Engineer: The target is a putative mTERF family transcription regulator from Rosa: MKTLEIPEHKVPYFISNYYMFNPKVLSNVPHNTLILRAQQVPEASFPLWVCSHLLALSFDSEKVKTNVEKVISMGFDPSSTTFMKALYVVSVTNAAKWKHKMEFYEKWGWTEDDVLLAFRKNPMFMSFSVKNISAKMDFLLNKMGCQPSDLAARPDILTYSLEKQIIPRCSVIRFLQLKGLIVKEDLYIISIVHKNEKWFLERFVIKYEEQAPELQSILQGKMGLGEFGLGFDESG

The starting nanobody, numbered sequentially, is: QVQLVESGGGLVQVGGSLRLSCVVSGSIEDVEKTGWYRQAPGKRREMVADIYSTGGTYYAGSVKGRFTISRDNAKKTSYLQMNNVKPEDTGVYYCRLVGDFVYWGQGTQVTVSS

Structure prediction before any mutation:
């Protein structure tokens, strides 16, 4: 068997995951990498697989083949990092759990095609609890007025912390709107929440710092809109 | 600066067809979606169709199966094909472009006559 090559910065992560698996479970990993090679998965990706998605390769080879075929049938490119994430999710999600998740997302207004679209773009939202996702869906759809299809088209937002990223950024936007400094109708919230921290700071915090010195504290979660008698429940 | 110009509106008979076009001019960073909205007199502006940069299409229930949204990225143009039109399709049709920010066209009138 070839020796696994693990990037140095991943060594602590690999050691932690290794204690979760006994040697008997890990004996499947070398053979299952051959299954991945047969599907043209790049050799350079295998150390990352071991560090991040080892569980997907720990099943017997018939199960791994079945999961690989399923992920390919869903439209994933085996050479992409999205393929690795999809294989992981499919490997740890049995049919009953998958059906439960489908029914849950349909309750929030996603069609079966919407779920598949979102899964192809970022499989990892399927690994979050329904309680976690419900809180994000309620906030984005009911408080911020986003459409279900907006979330399906950019599912990354469902992987962000509600308390540390989604709410603070939306609070900054709402505060600026109520101060008359921006027009909400000119903004696409899904994109704004997705932007990197530097972009958001420069565009919405630093730009208005003199007119609204509270913004940095609001973004950091140190102050809420309620401390100013404000909230998200404004209807036009 | 970004500008949206709708064209192709006009008078169409019940059961007929019409094709709306929206040409985008100016510098646009990343487009998330384009769409068509409509407003009948005395009513709120409502979504008709959206097309996402990923190719996903979504329709209002009242137009599903009759209208088709499409785009030509090379021409920076969005289209709304309206088939089997009904009197309730009458209104001003607005093109909407969404990236980080939202842009609207000035609208084009569609009138469905019997």

Analyst: All structures and binding effects here are computed predictions, not experimental measurements.

Engineer: What happens in the first trial, with nanobody mutations K33→G + Y52→P + F101→Y + V102→I?

Analyst: K33 forms a salt bridge with target D150, and Y52 hydrogen-bonds to target S149 and D150. F101 rests against target L187 and R203, while V102 pairs backbones with target D186. Predicted affinity is much lower, with no reliable binding arrangement. Removing both partners of D150 is a plausible cause.

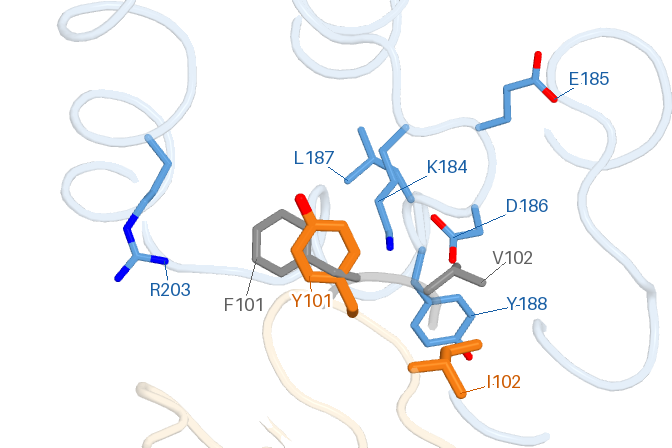
F101→Y and V102→I near target D186, L187 and R203, with old side chains gray, new ones orange and target residues blue. The close-ups each come from a single predicted structure, whose polar contacts are dashed; the text follows the consensus of the predictions, so the two can differ.

Engineer: From the start again, what about V31→I + T54→A + V98→A + D100→Y?

Analyst: V31 has no lasting contact, T54 touches target K121, and V98 meets target Y188. D100 bonds to target S191, K195 and the Y188 backbone, beside W199. Predicted affinity is higher, making this the best design so far. Y100 keeps the backbone bond, lies against S191, K195 and W199, and hydrogen-bonds to K195. A54 meets target A153, A98 retains Y188, and I31 stays unengaged. An aromatic ring may suit the surface around W199, though its contribution isn't isolated.

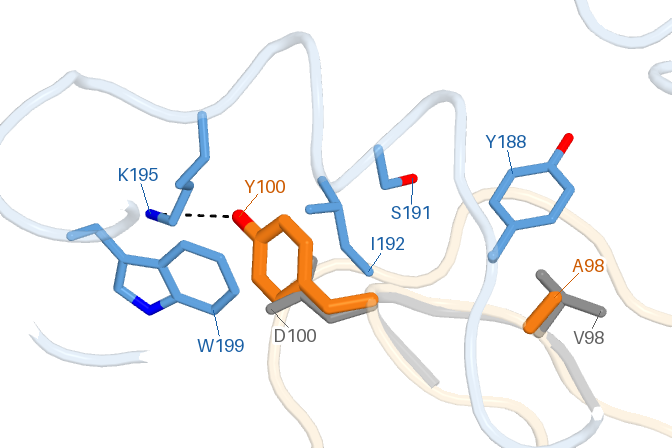
D100→Y and V98→A beside target Y188, K195 and W199.

Engineer: Building on that, how does E32→D + G55→A + Y58→N + G99→R fare?

Analyst: E32 forms a salt bridge with target R154, and Y58 hydrogen-bonds to target D114. G55 grazes target L117, and G99 target Y188 and S191. The set is expected to reduce affinity sharply, leaving the binding geometry uncertain. The shorter D32 and N58 may fail to reach their partners.

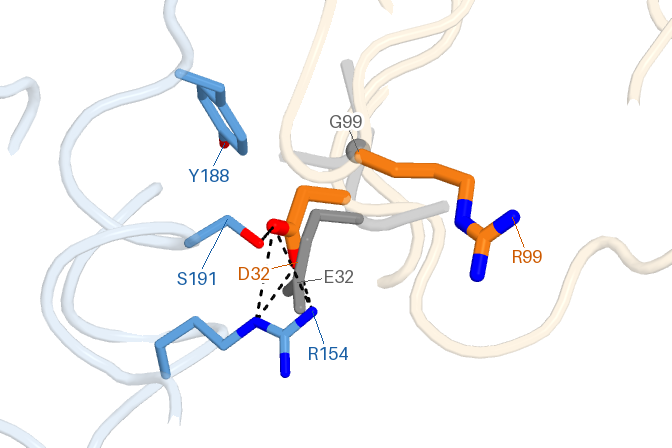
E32→D and G99→R with target R154, Y188 and S191.

Engineer: And F101→G + V102→S, in CDR3?

Analyst: Both original residues contact target L187, and V102 also meets target D186 and Y188. The pair is predicted to destabilize the complex greatly. G101 makes only glancing contact. S102 keeps the D186 backbone bond, and binder W104 gains a bond to target E185, but binder Y100 loses its backbone bond to Y188. Smaller side chains and added flexibility probably loosen the loop.

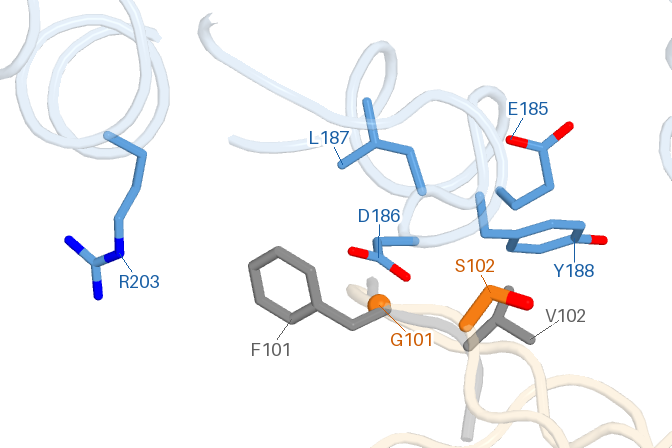
V102→S and F101→G alongside target D186, L187 and Y188.

Engineer: What does Y52→R + A54→M + Y100→A + V102→R do?

Analyst: Y52 and A54 cover target S149, D150 and A153, while Y100 and V102 engage the target around W199 and D186. Predicted affinity is far lower, and no dependable placement emerges. Disturbing both patches at once may be too costly.

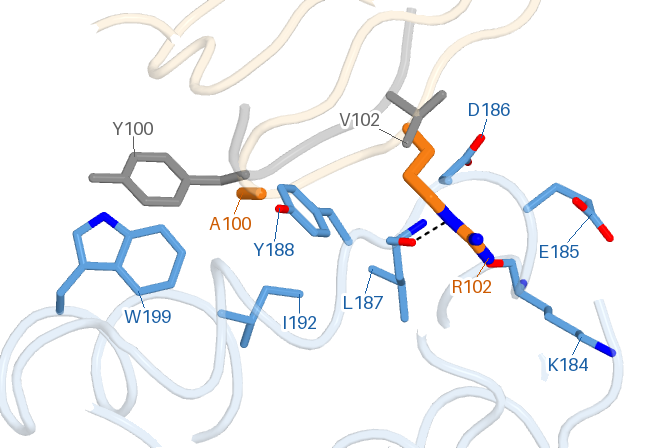
Y100→A and V102→R near target D186, Y188 and W199.

Engineer: How about Y58→N + Y100→D?

Analyst: Y58 contacts target D114 and S149, and Y100 lies against target S191, K195 and W199. This is expected to reduce affinity greatly, with no trustworthy set of contacts. The starting design formed an interface with D100, so losing Y58 probably contributes.

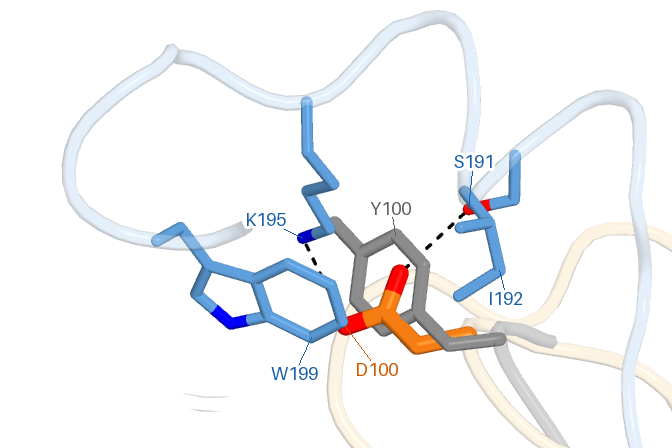
Y100→D with target S191, I192, K195 and W199.

Engineer: What comes of D30→Q + T34→Q, in CDR1?

Analyst: Neither original residue contacts the target consistently. The pair is expected to enhance affinity, and both mutations carry forward. Q30 brushes target R154, Q34 has no regular partner, and binder E29 gains a salt bridge with target R203. The benefit may be indirect, through loop shape or charge.

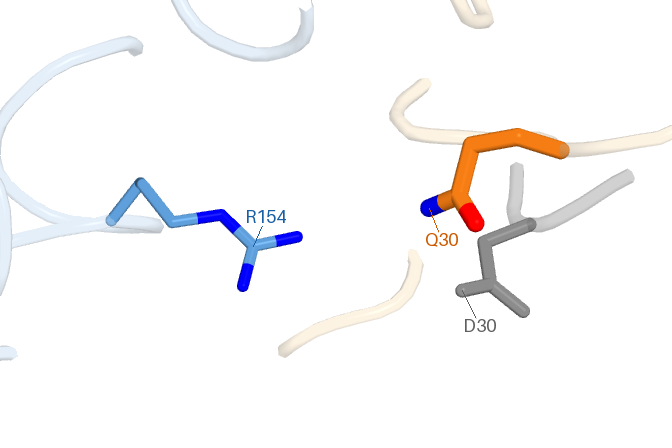
D30→Q beside target R154.

Engineer: What about E32→F + Y52→F + A54→D + Y58→N?

Analyst: E32 bonds to target R154 and S191, Y52 to target S149 and D150, and Y58 to target D114. A54 touches target K121 and A153. Predicted affinity is much lower, without a convincing bound arrangement. Stripping a carboxylate and two tyrosine hydroxyls likely dismantles the polar network.

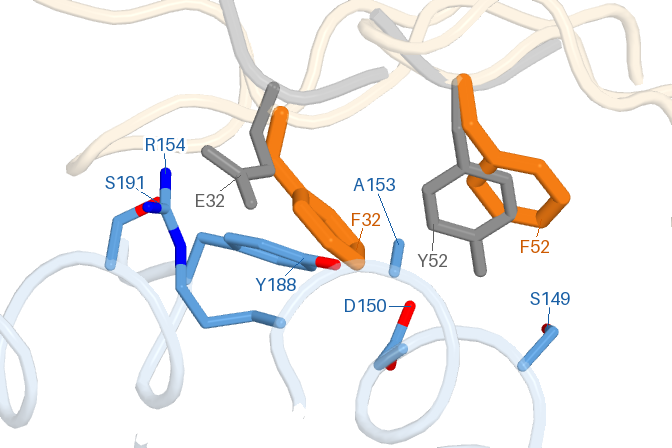
Y52→F and E32→F laid onto the earlier design's pose, near target S149, D150 and R154.

Engineer: And A98→V + F101→R?

Analyst: A98 sits against target Y188, and F101 against target D186 and L187. These mutations are predicted to stabilize the complex and join the best design so far. V98 retains Y188, while R101 only skims D186 and L187. Binder Y100 trades target S191 and K195 for I192 and F204. Target S191 gains packing from binder E32 but loses a bond to the binder's G99 backbone. A more hydrophobic seat for Y100 may explain the gain, though neither mutation can be credited alone.

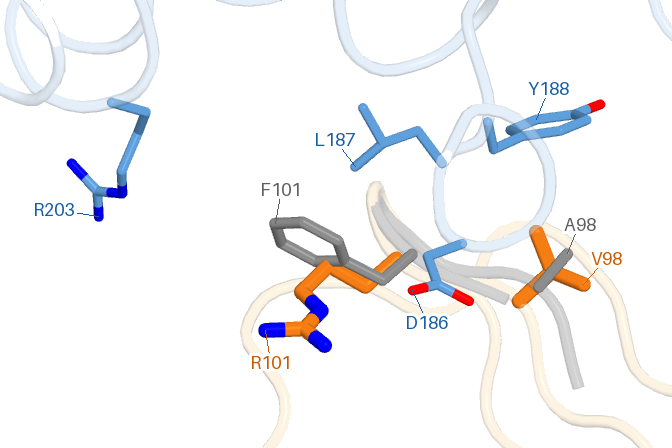
F101→R and A98→V near target D186, L187 and Y188.

Engineer: From there, what does Y52→D + R101→K give?

Analyst: Y52 hydrogen-bonds to target S149 and D150, whereas R101 lightly contacts target D186 and L187. Predicted affinity is far lower. K101 gains a salt bridge with target E185, but D52 disengages, and binder K33, A54 and Y58 each lose a contact. A short acid near D150 probably brings repulsion where the ring provided packing.

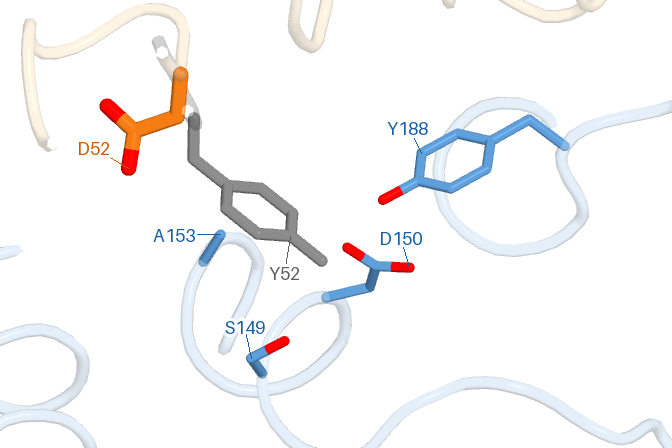
Y52→D with target S149, D150 and A153.

Engineer: How does Y58→K + V98→I compare?

Analyst: Y58 bonds to target D114 and rests against it and target S149. V98 touches target Y188. The pair is expected to reduce affinity. K58 forms a salt bridge with D114 but loses the packing, while I98 still meets Y188. Charge pairing may not replace the ring, or isoleucine may fit less well.

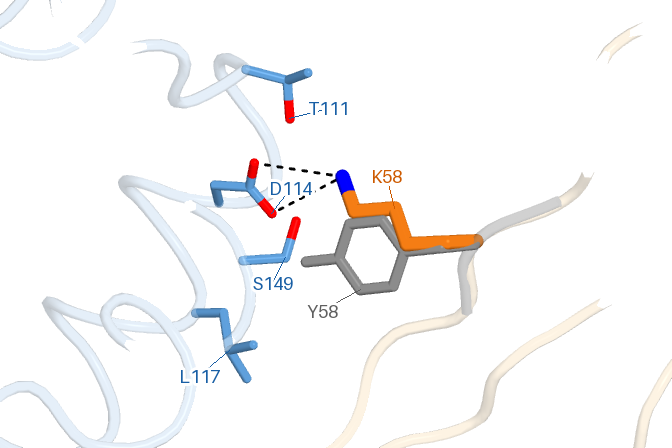
Y58→K near target D114, L117 and S149.

Engineer: What happens with Q30→D + G99→A?

Analyst: Q30 grazes target R154 and K195, and G99 target Y188 and S191. Predicted affinity is essentially unchanged, so neither mutation is kept. D30 forms a salt bridge with K195, and A99 keeps the same light contacts. The cost of shedding water from the charges may offset the new bridge.

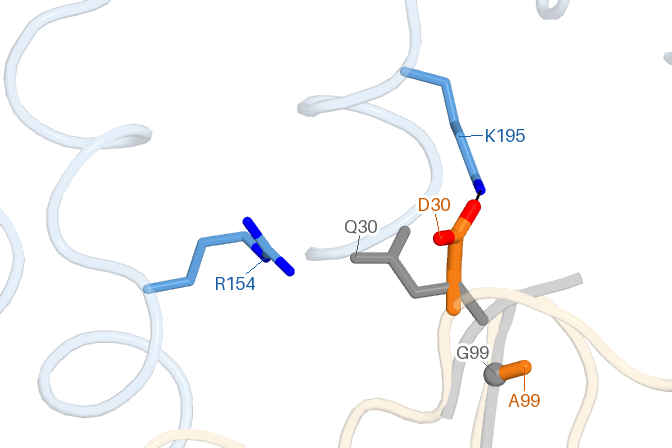
Q30→D and G99→A with target R154 and K195.

Engineer: And Y58→H + V102→Y?

Analyst: Y58 engages target D114 and S149, and V102 target D186 and L187. This combination is predicted to destabilize the complex. H58 keeps the hydrogen bond to D114 but no longer packs against it, while Y102 preserves its contacts and adds target Y188. The smaller ring at 58 could matter, but the contacts don't clearly explain the result.

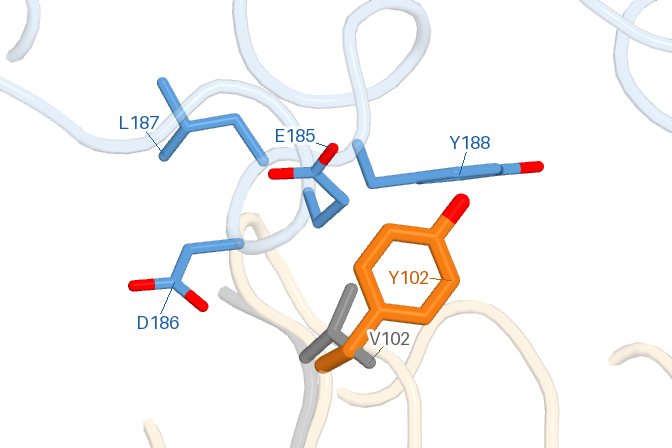
V102→Y beside target D186, L187 and Y188.

Engineer: What about Y100→L + V102→S?

Analyst: Y100 nestles among target L187, I192, W199 and F204, and V102 lies against target D186 and L187. Predicted affinity is much lower, and the nanobody's position is unresolved. Leucine may underfill the tyrosine's site, while serine gives up nonpolar surface.

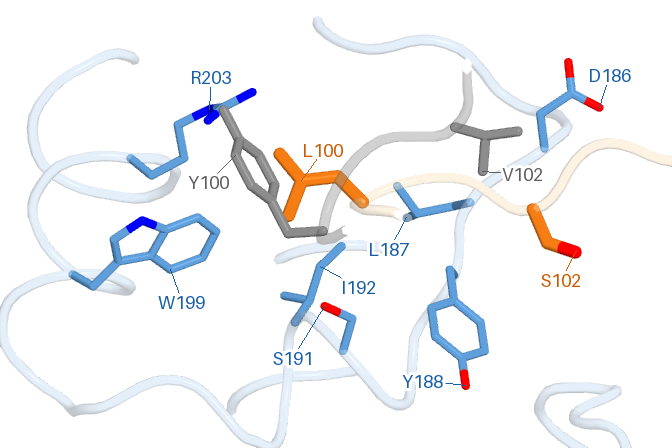
Y100→L and V102→S near target L187, I192 and W199.

Engineer: How does E32→L + V98→L turn out?

Analyst: E32 bonds to target R154 and S191, and both original residues touch target Y188. The complex is predicted to be strongly destabilized, with no well-defined arrangement. Leucine cannot make glutamate's polar bonds, a likely cause, although a different shape at 98 could contribute.

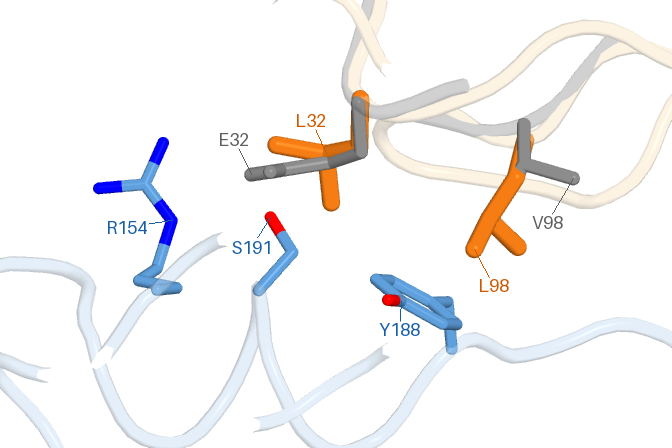
E32→L and V98→L laid onto the earlier design's pose, with target R154, Y188 and S191.

Engineer: And E29→D + Q30→D + A54→D + Y100→L?

Analyst: E29 and Q30 brush the target around K195, A54 touches target K121 and A153, and Y100 occupies the hydrophobic site by target W199. These mutations are expected to reduce affinity greatly, and no reliable contacts can be assigned. Losing the ring and putting a charge at 54 are both plausible causes.

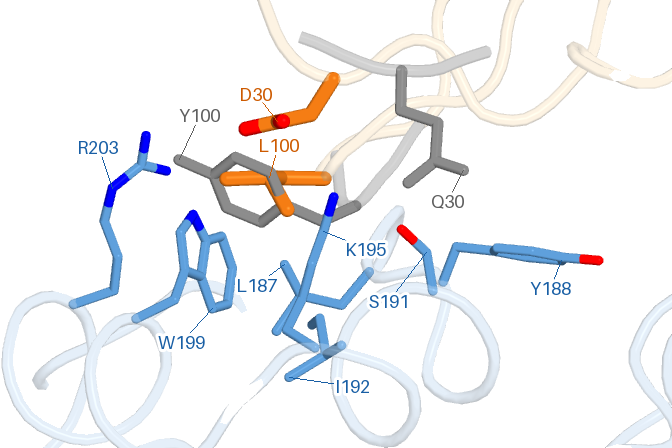
Y100→L and Q30→D near target I192, K195 and W199.

Engineer: Which design is best overall?

Analyst: The one carrying D30→Q + V31→I + T34→Q + T54→A + D100→Y + F101→R, with position 98 back at valine. Its modelled interface is confident, and its predicted affinity is much higher than the starting design's: QVQLVESGGGLVQVGGSLRLSCVVSGSIEQIEKQGWYRQAPGKRREMVADIYSAGGTYYAGSVKGRFTISRDNAKKTSYLQMNNVKPEDTGVYYCRLVGYRVYWGQGTQVTVSS

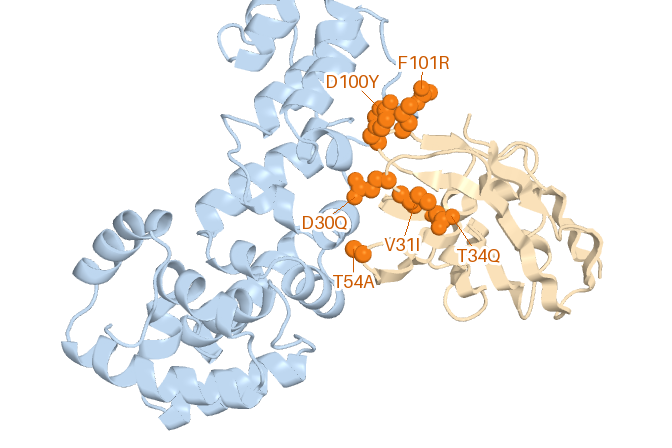
The final complex, with the target pale blue, the binder pale orange and side chains that differ from the start as orange spheres.

Engineer: What does this target want from a binder?

Analyst: The predictions favor a polar network alongside a hydrophobic anchor. Binder E32 and K33 supply opposite charges for target R154 and D150. Binder Y52 and Y58 combine ring packing with hydrogen bonds around target S149, D150 and D114. In CDR3, they favor aromatic Y100 among target L187, I192, W199 and F204, compact valines at 98 and 102, and backbone pairing with target Y188 and D186. A small, neutral side chain suits binder position 54, and 101 need not be aromatic.

Because the mutations came in groups, these preferences are inferences. The predictions argue against shortening or neutralizing binder E32, replacing those three tyrosines, making 102 polar or bulky, or trading ring packing for a new salt bridge.